Tuning a nanobody against a DUF7718 protein

The starting design was a 113-residue nanobody modelled against a DUF7718 domain-containing protein from Haloferacaceae, lying across the target's strands and a neighbouring helical stretch. All structures and binding outcomes here came from computation, not measurement.

Target sequence: MRGEDSPRDYDREFTTPLEFRVRRRIGYSHDHGMVTRFVVQLEYRFDDGWREVVRFDHDPEGEQDHDVTVEGVHMDVYRDGEKIRSPEIFPPMPANDALTSAEEHLTQHGERYIKRFEEWHDIRRNR

Starting nanobody: DVQLQASGGGSVQAGGSLRLSCVASQNISQFYSLGWYRQVPGSQRERVALILSDFINYAGSVEGRFTISRDNAKNSIYLQMNNLKPEDSAVYYCRAALLLEYWGQGTQVTVSS

A model of the two together, with the target as the first chain:
Amino acid sequence: MRGEDSPRDYDREFTTPLEFRVRRRIGYSHDHGMVTRFVVQLEYRFDDGWREVVRFDHDPEGEQDHDVTVEGVHMDVYRDGEKIRSPEIFPPMPANDALTSAEEHLTQHGERYIKRFEEWHDIRRNR
Amino acid sequence: DVQLQASGGGSVQAGGSLRLSCVASQNISQFYSLGWYRQVPGSQRERVALILSDFINYAGSVEGRFTISRDNAKNSIYLQMNNLKPEDSAVYYCRAALLLEYWGQGTQVTVSS
Repeated sequence: MRGEDSPRDYDREFTTPLEFRVRRRIGYSHDHGMVTRFVVQLEYRFDDGWREVVRFDHDPEGEQDHDVTVEGVHMDVYRDGEKIRSPEIFPPMPANDALTSAEEHLTQHGERYIKRFEEWHDIRRNR
Repeated sequence: DVQLQASGGGSVQAGGSLRLSCVASQNISQFYSLGWYRQVPGSQRERVALILSDFINYAGSVEGRFTISRDNAKNSIYLQMNNLKPEDSAVYYCRAALLLEYWGQGTQVTVSS
């Protein structure tokens, strides 16, 4: 049922269809205007559900997540349901800025990540 | 297709105020992100103030001096700029984004000391 299984209760969540079989999920929580957790990711539809393509997140109190204010803003890259790399895209910054930087990055570069994902998974592009 | 028309720029002395407006050709309530960016020639465009649904994020350099707002009935977003400084001089662009991003043509703000 759930592909990536985390208790991802965010105060705000936005799921936006982008194109055939692709959507973007943005979730964030904040305290007095300061972002405390977020996710910004692209997802691809398979028969058994949605799978991650790339993911930015900030969860400094999670067990295995990271803190963008210390470690920088990393983009997890997924293949076959597994994170295969996590390059740093932006240096350490406040979480509020990291959330918006991640959204802007996927707006500007997401098509490239989707095409690569489709190639890795042998998905034909019909547009 | 969404068109954005920015206006309200001009010249002002330091300490003065200006109010920028951006009118969209479509309903702005559909966008995840609405906001203002600025750019000095030769530099990268920087975020100034964004509305993300009901969450507002300001650049540190403008917090307390600038206020972003929206009027859904007029398909408009605004930037009230108070206590302007010479370093605020730039071309200001509005942005609206959901699936795609759309930019206004920009409006020049010039602050003299």

Residues are numbered sequentially along each chain, without an antibody scheme. Framework residues Y37 and R47 held the target's helix at E104, and R95 in CDR3 formed a salt bridge with target E103. On the strands, Y32 in CDR1 touched target F14 and I26, while F55 in CDR2 rested against target Y28, H30 and V35. Each candidate was built on the best design so far, the working design.

Consider R95L+L98Q, which was predicted to worsen binding greatly. No reliable pose emerged. Leucine could not keep R95's salt bridge to target E103, and glutamine put a polar group where L98 had leaned on target T16. Either could have mattered.

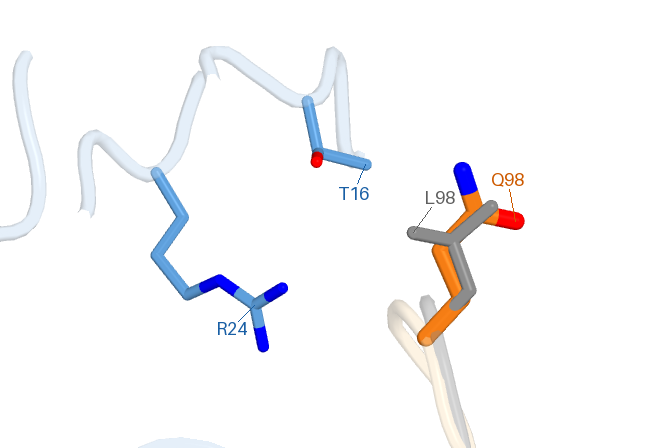
L98Q overlaid on the earlier pose near target T16 and R24, with the old side chain gray, the new one orange and target residues blue. Only one of the repeated predictions is pictured each time, with dashes for its possible hydrogen bonds; a bond that most other predictions lack is treated as absent in the text.

Next to the working design, Y32M+R95Y was predicted to bind far worse. It too lacked a dependable pose. Methionine replaced the ring lying against target F14, I26 and E103, and tyrosine again removed the positive charge facing E103, a plausible common cause.

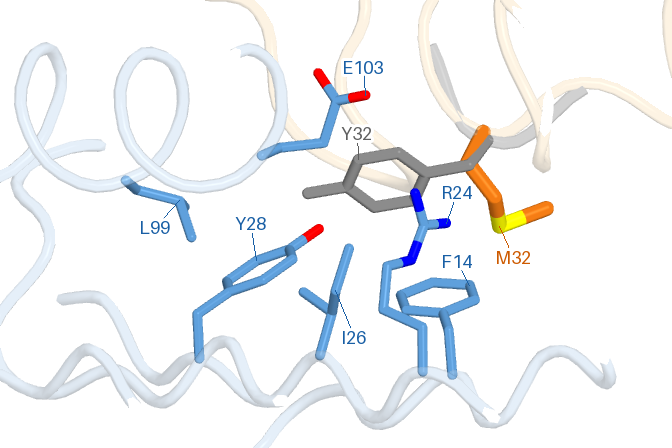
Y32M overlaid on the earlier pose among target F14, I26 and E103.

The L50F+F55W candidate showed reduced binding in the predictions. In CDR2, F50 reached beyond target T100 to N96 and D97, while W55 traded target Y28 and V35 for H32 and G33. The binder's D54 lost its salt bridge to target R12, so the larger rings may have displaced the loop.

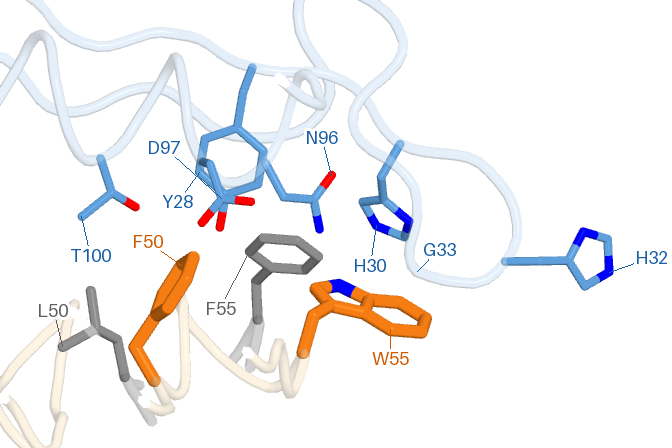
L50F and F55W with target Y28, H30, H32, G33, N96, D97 and T100.

After L99F+L100R, the binder was expected to bind tighter, and this became the working design. In CDR3, F99 kept the leucine's contact with target L18, and R100 grazed target T107 where there had been no steady contact. A broader nonpolar face and a positive charge near an acidic helix could both have helped, though the contacts changed little.

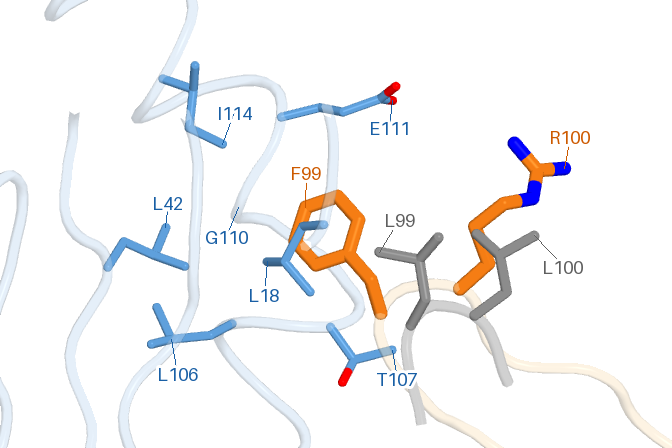
L99F and L100R near target L18, T107, G110 and E111.

For F55V+N57H, the predicted outcome was a loss of affinity. H57 preserved the asparagine's contact with target N96 and hydrogen bond to D97. V55 kept target Y28 and touched H30, but no longer reached G33, V35 or N96, suggesting that valine was too short to span the strands and helix.

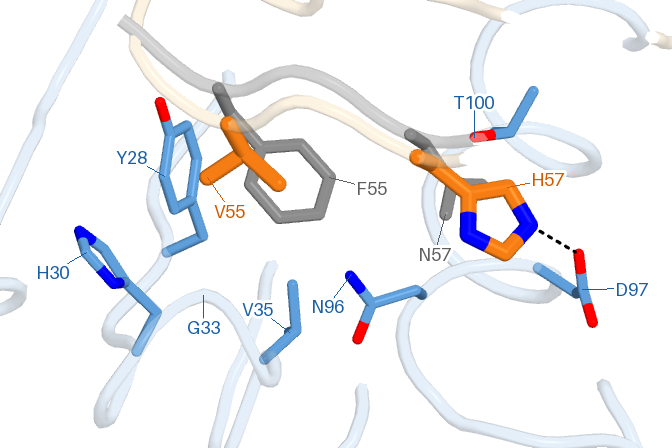
F55V and N57H with target Y28, H30, V35, N96 and D97.

The Y32W+D54G change hurt predicted binding. W32 added target Y28 and L99 to the tyrosine's contacts, but G54 gave up a salt bridge to target R12 and a hydrogen bond to Y28. The extra packing perhaps could not repay those losses, or the more flexible backbone that glycine brings.

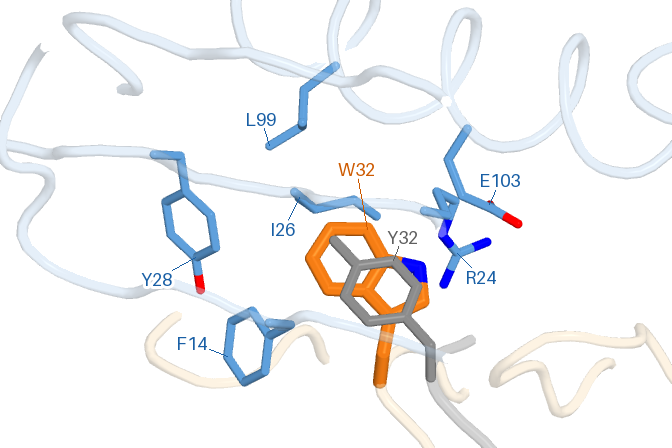
Y32W among target F14, I26, Y28, L99 and E103.

Consider R95L+L98F, which was computed to weaken binding sharply. The complex had no trustworthy pose. Position 98, beside target T16 and R24, stayed hydrophobic this time, which cast more suspicion on losing the bridge from R95 to target E103, although the ring might also have fitted poorly.

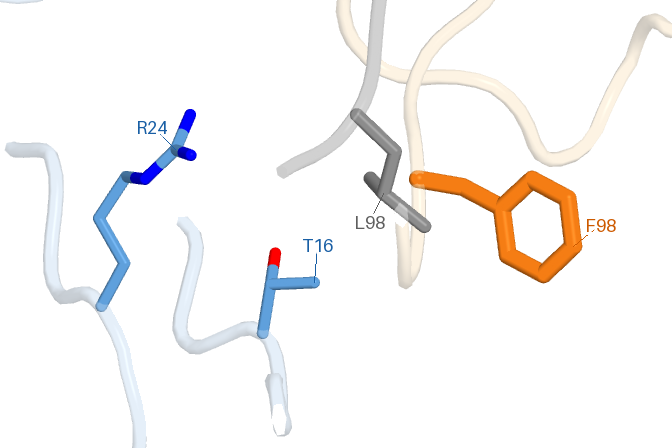
L98F beside target T16 and R24.

Compared with the working design, S33A+E101N was predicted to bind better, and it was carried forward. Like their predecessors, A33 only brushed target E103 and N101 lay against target T107. The binder's Y32, however, gained hydrogen bonds to target R24 and E103. Alanine may have settled CDR1, or removing a negative charge may have eased repulsion from the acidic helix.

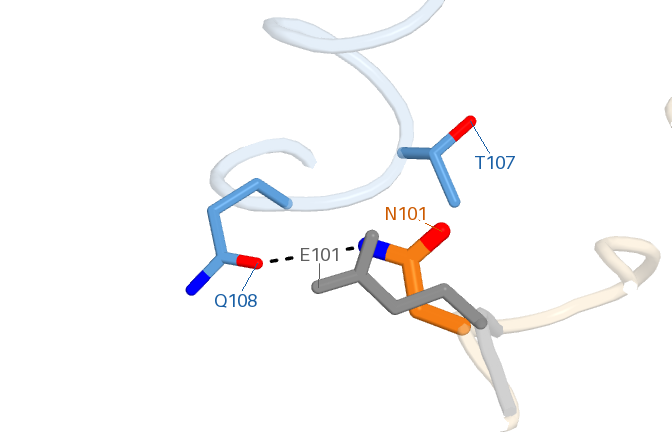
E101N beside target T107 and Q108.

The L52F+S53D candidate showed much weaker modelled binding, with no convincing pose. In the working design, L52 touched target F14 and L99, and S53 also sat against F14. Phenylalanine may have crowded this spot, while aspartate brought a charge to a nonpolar ring, where it would be costly to bury.

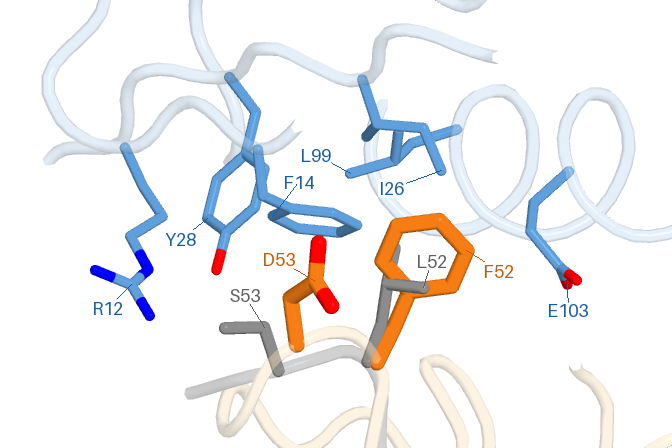
L52F and S53D overlaid on the earlier pose near target F14, Y28 and L99.

After D54Y+R100F, the binder was expected to bind far more loosely. No pose could be assigned with confidence. D54 had paired with target R12 and hydrogen-bonded to Y28, whereas R100 had only skimmed target T107. The missing aspartate was therefore the likelier cause, though both charges went together.

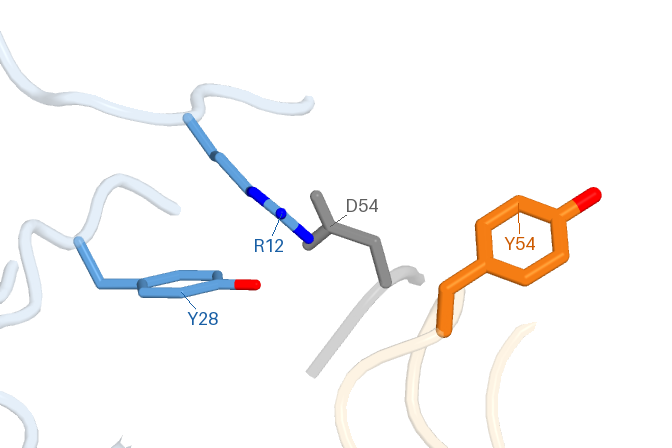
D54Y beside target R12 and Y28.

With S53A+R95D, the prediction was a large loss of affinity. Again there was no reliable pose. Alanine was a modest change beside target F14, but aspartate reversed the charge facing target E103, presumably turning attraction into repulsion.

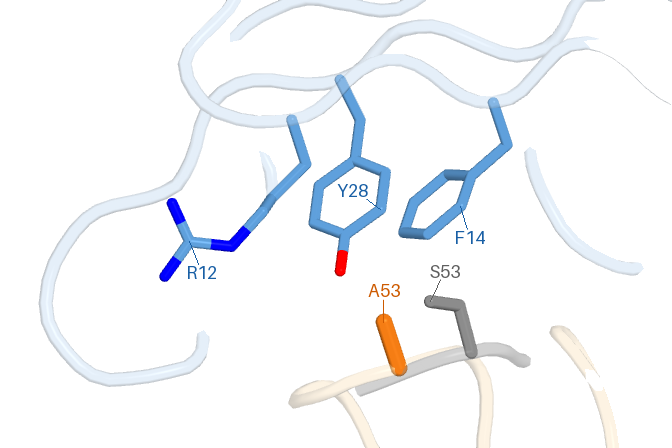
S53A near target R12, F14 and Y28.

The Y32H+N57K change badly hurt predicted binding and left the pose uncertain. By then Y32 was hydrogen-bonding to target R24, E103 and T107, and N57 to target D97 and T100. The shorter histidine and longer lysine probably could not reproduce that geometry, even with D97 offering lysine an opposite charge.

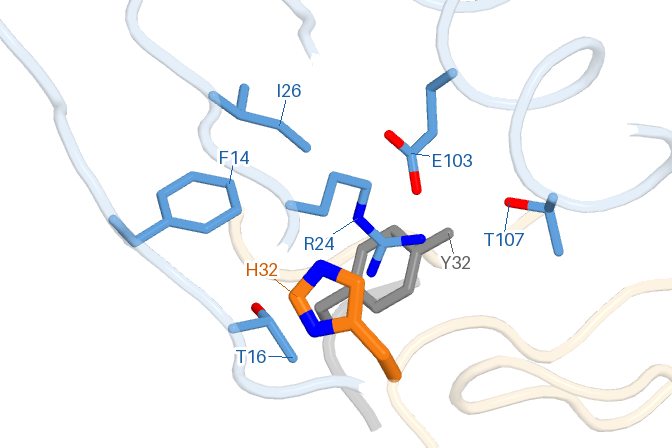
Y32H among target F14, R24, I26, E103 and T107.

Consider S53A+F55D, which was predicted to reduce binding severely. A53 still touched target F14. D55 hydrogen-bonded to target Y28 but abandoned V35, N96 and L99, and the binder's Y32 and L52 both came away from F14. A small charged group seemed a poor replacement for a ring on this largely nonpolar patch.

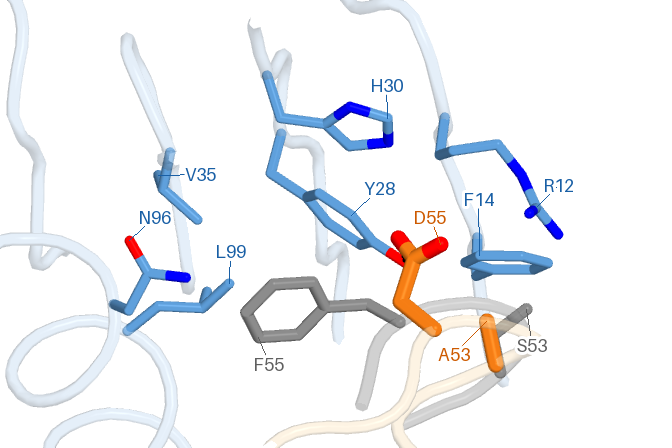
S53A and F55D with target F14, Y28, V35, N96 and L99.

Against the working design, L52V+F55Y was computed to bind much worse. Y55 retained the phenylalanine's contacts and added target T100 and a hydrogen bond to N96. V52, however, left target F14 and L99 for E103, and the binder's R47 lost a salt bridge to target D97. Either the shorter side chain or the added hydroxyl may have shifted the fit.

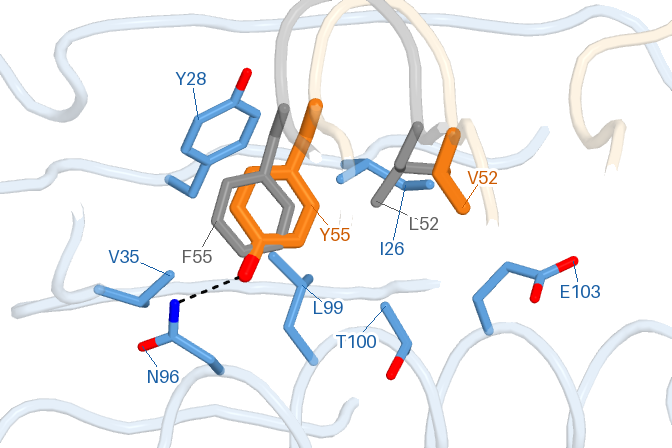
L52V and F55Y with target Y28, V35, N96, L99, T100 and E103.

The Y32V+S53G candidate showed improved predicted binding and became the working design. V32 kept only target F14, shedding the tyrosine's hydrogen bonds, and G53 made just glancing contact with target F14 and Y28. The binder's L98 regained target T16, while L52 lost F14. These contacts did not explain the gain, though smaller residues might have let the loops seat more comfortably.

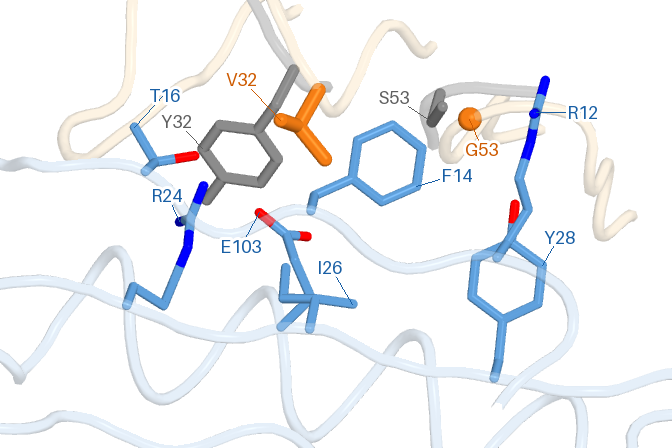
Y32V and S53G with target F14, T16, R24, Y28 and E103.

After V32E+F55T, the binder was expected to hold on far more weakly. E32 stayed on target F14 and added a hydrogen bond to T16 and a salt bridge to R24. T55 kept only target Y28, losing V35, N96, L99 and T100, and the binder's N57 loosened its hold on the helix. The new polar bonds apparently could not offset the missing ring.

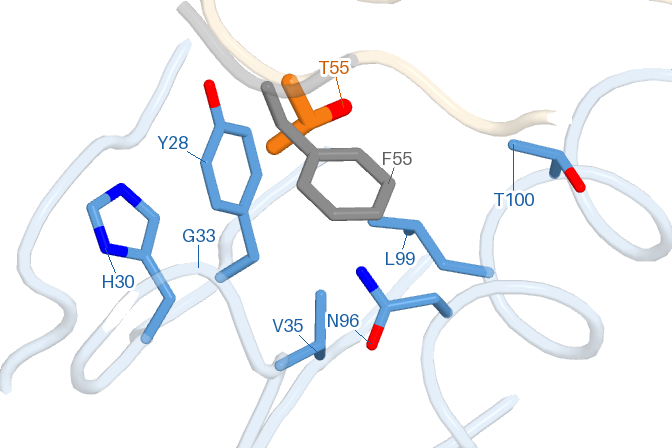
F55T near target Y28, V35, N96, L99 and T100.

For R95I+F99E, the computed outcome was a steep drop in affinity, without a credible pose. Isoleucine removed the bridge to target E103. Glutamate replaced a ring lying against target L18, G110 and E111, probably placing a negative charge beside both a leucine and another acid.

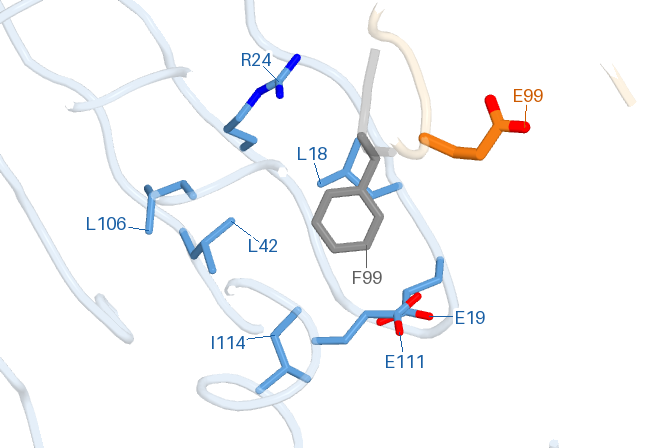
F99E overlaid on the earlier pose near target L18, E19, E111 and I114.

The best design overall carried Y32V+S33A+S53G+L99F+L100R+E101N. It was predicted to bind far better than the start, with a confidently modelled interface in which its R100 formed a salt bridge to target E111.

Final nanobody: DVQLQASGGGSVQAGGSLRLSCVASQNISQFVALGWYRQVPGSQRERVALILGDFINYAGSVEGRFTISRDNAKNSIYLQMNNLKPEDSAVYYCRAALFRNYWGQGTQVTVSS

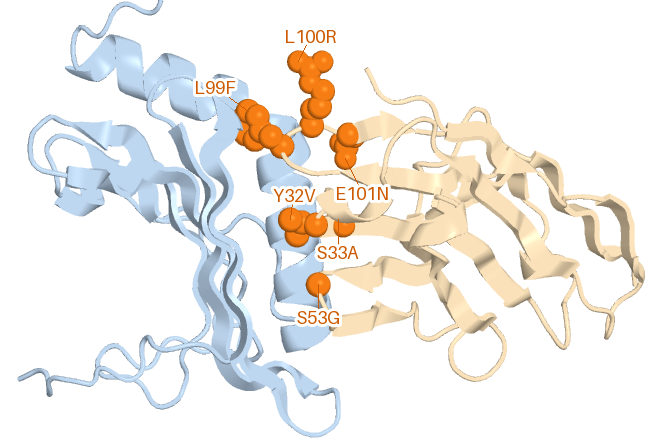
The whole final complex, with the target pale blue, the binder pale orange and side chains that differ from the start as orange spheres.

Since substitutions came in pairs, the lessons for individual positions were inferences. The predictions favored positive charge facing the target's acidic helix: binder R95 at E103, R47 at D97 and E104, and R100 at E111. Every candidate lacking R95 lost its pose. Binder D54 supplied the opposite charge for target R12, while N57 and the unvaried Y37 hydrogen-bonded to the helix.

For packing, the predictions favored phenylalanine at binder position 55, spanning target Y28, V35 and L99; every candidate with a larger, smaller or more polar residue there fared worse. They also favored phenylalanine at binder position 99 against target L18, leucines at 50, 52 and 98, and valine at 32 together with glycine at 53 near target F14. The things to avoid were extra bulk in CDR2, acidic side chains on nonpolar patches or facing the helix, and giving up established salt bridges or ring packing for new contacts elsewhere.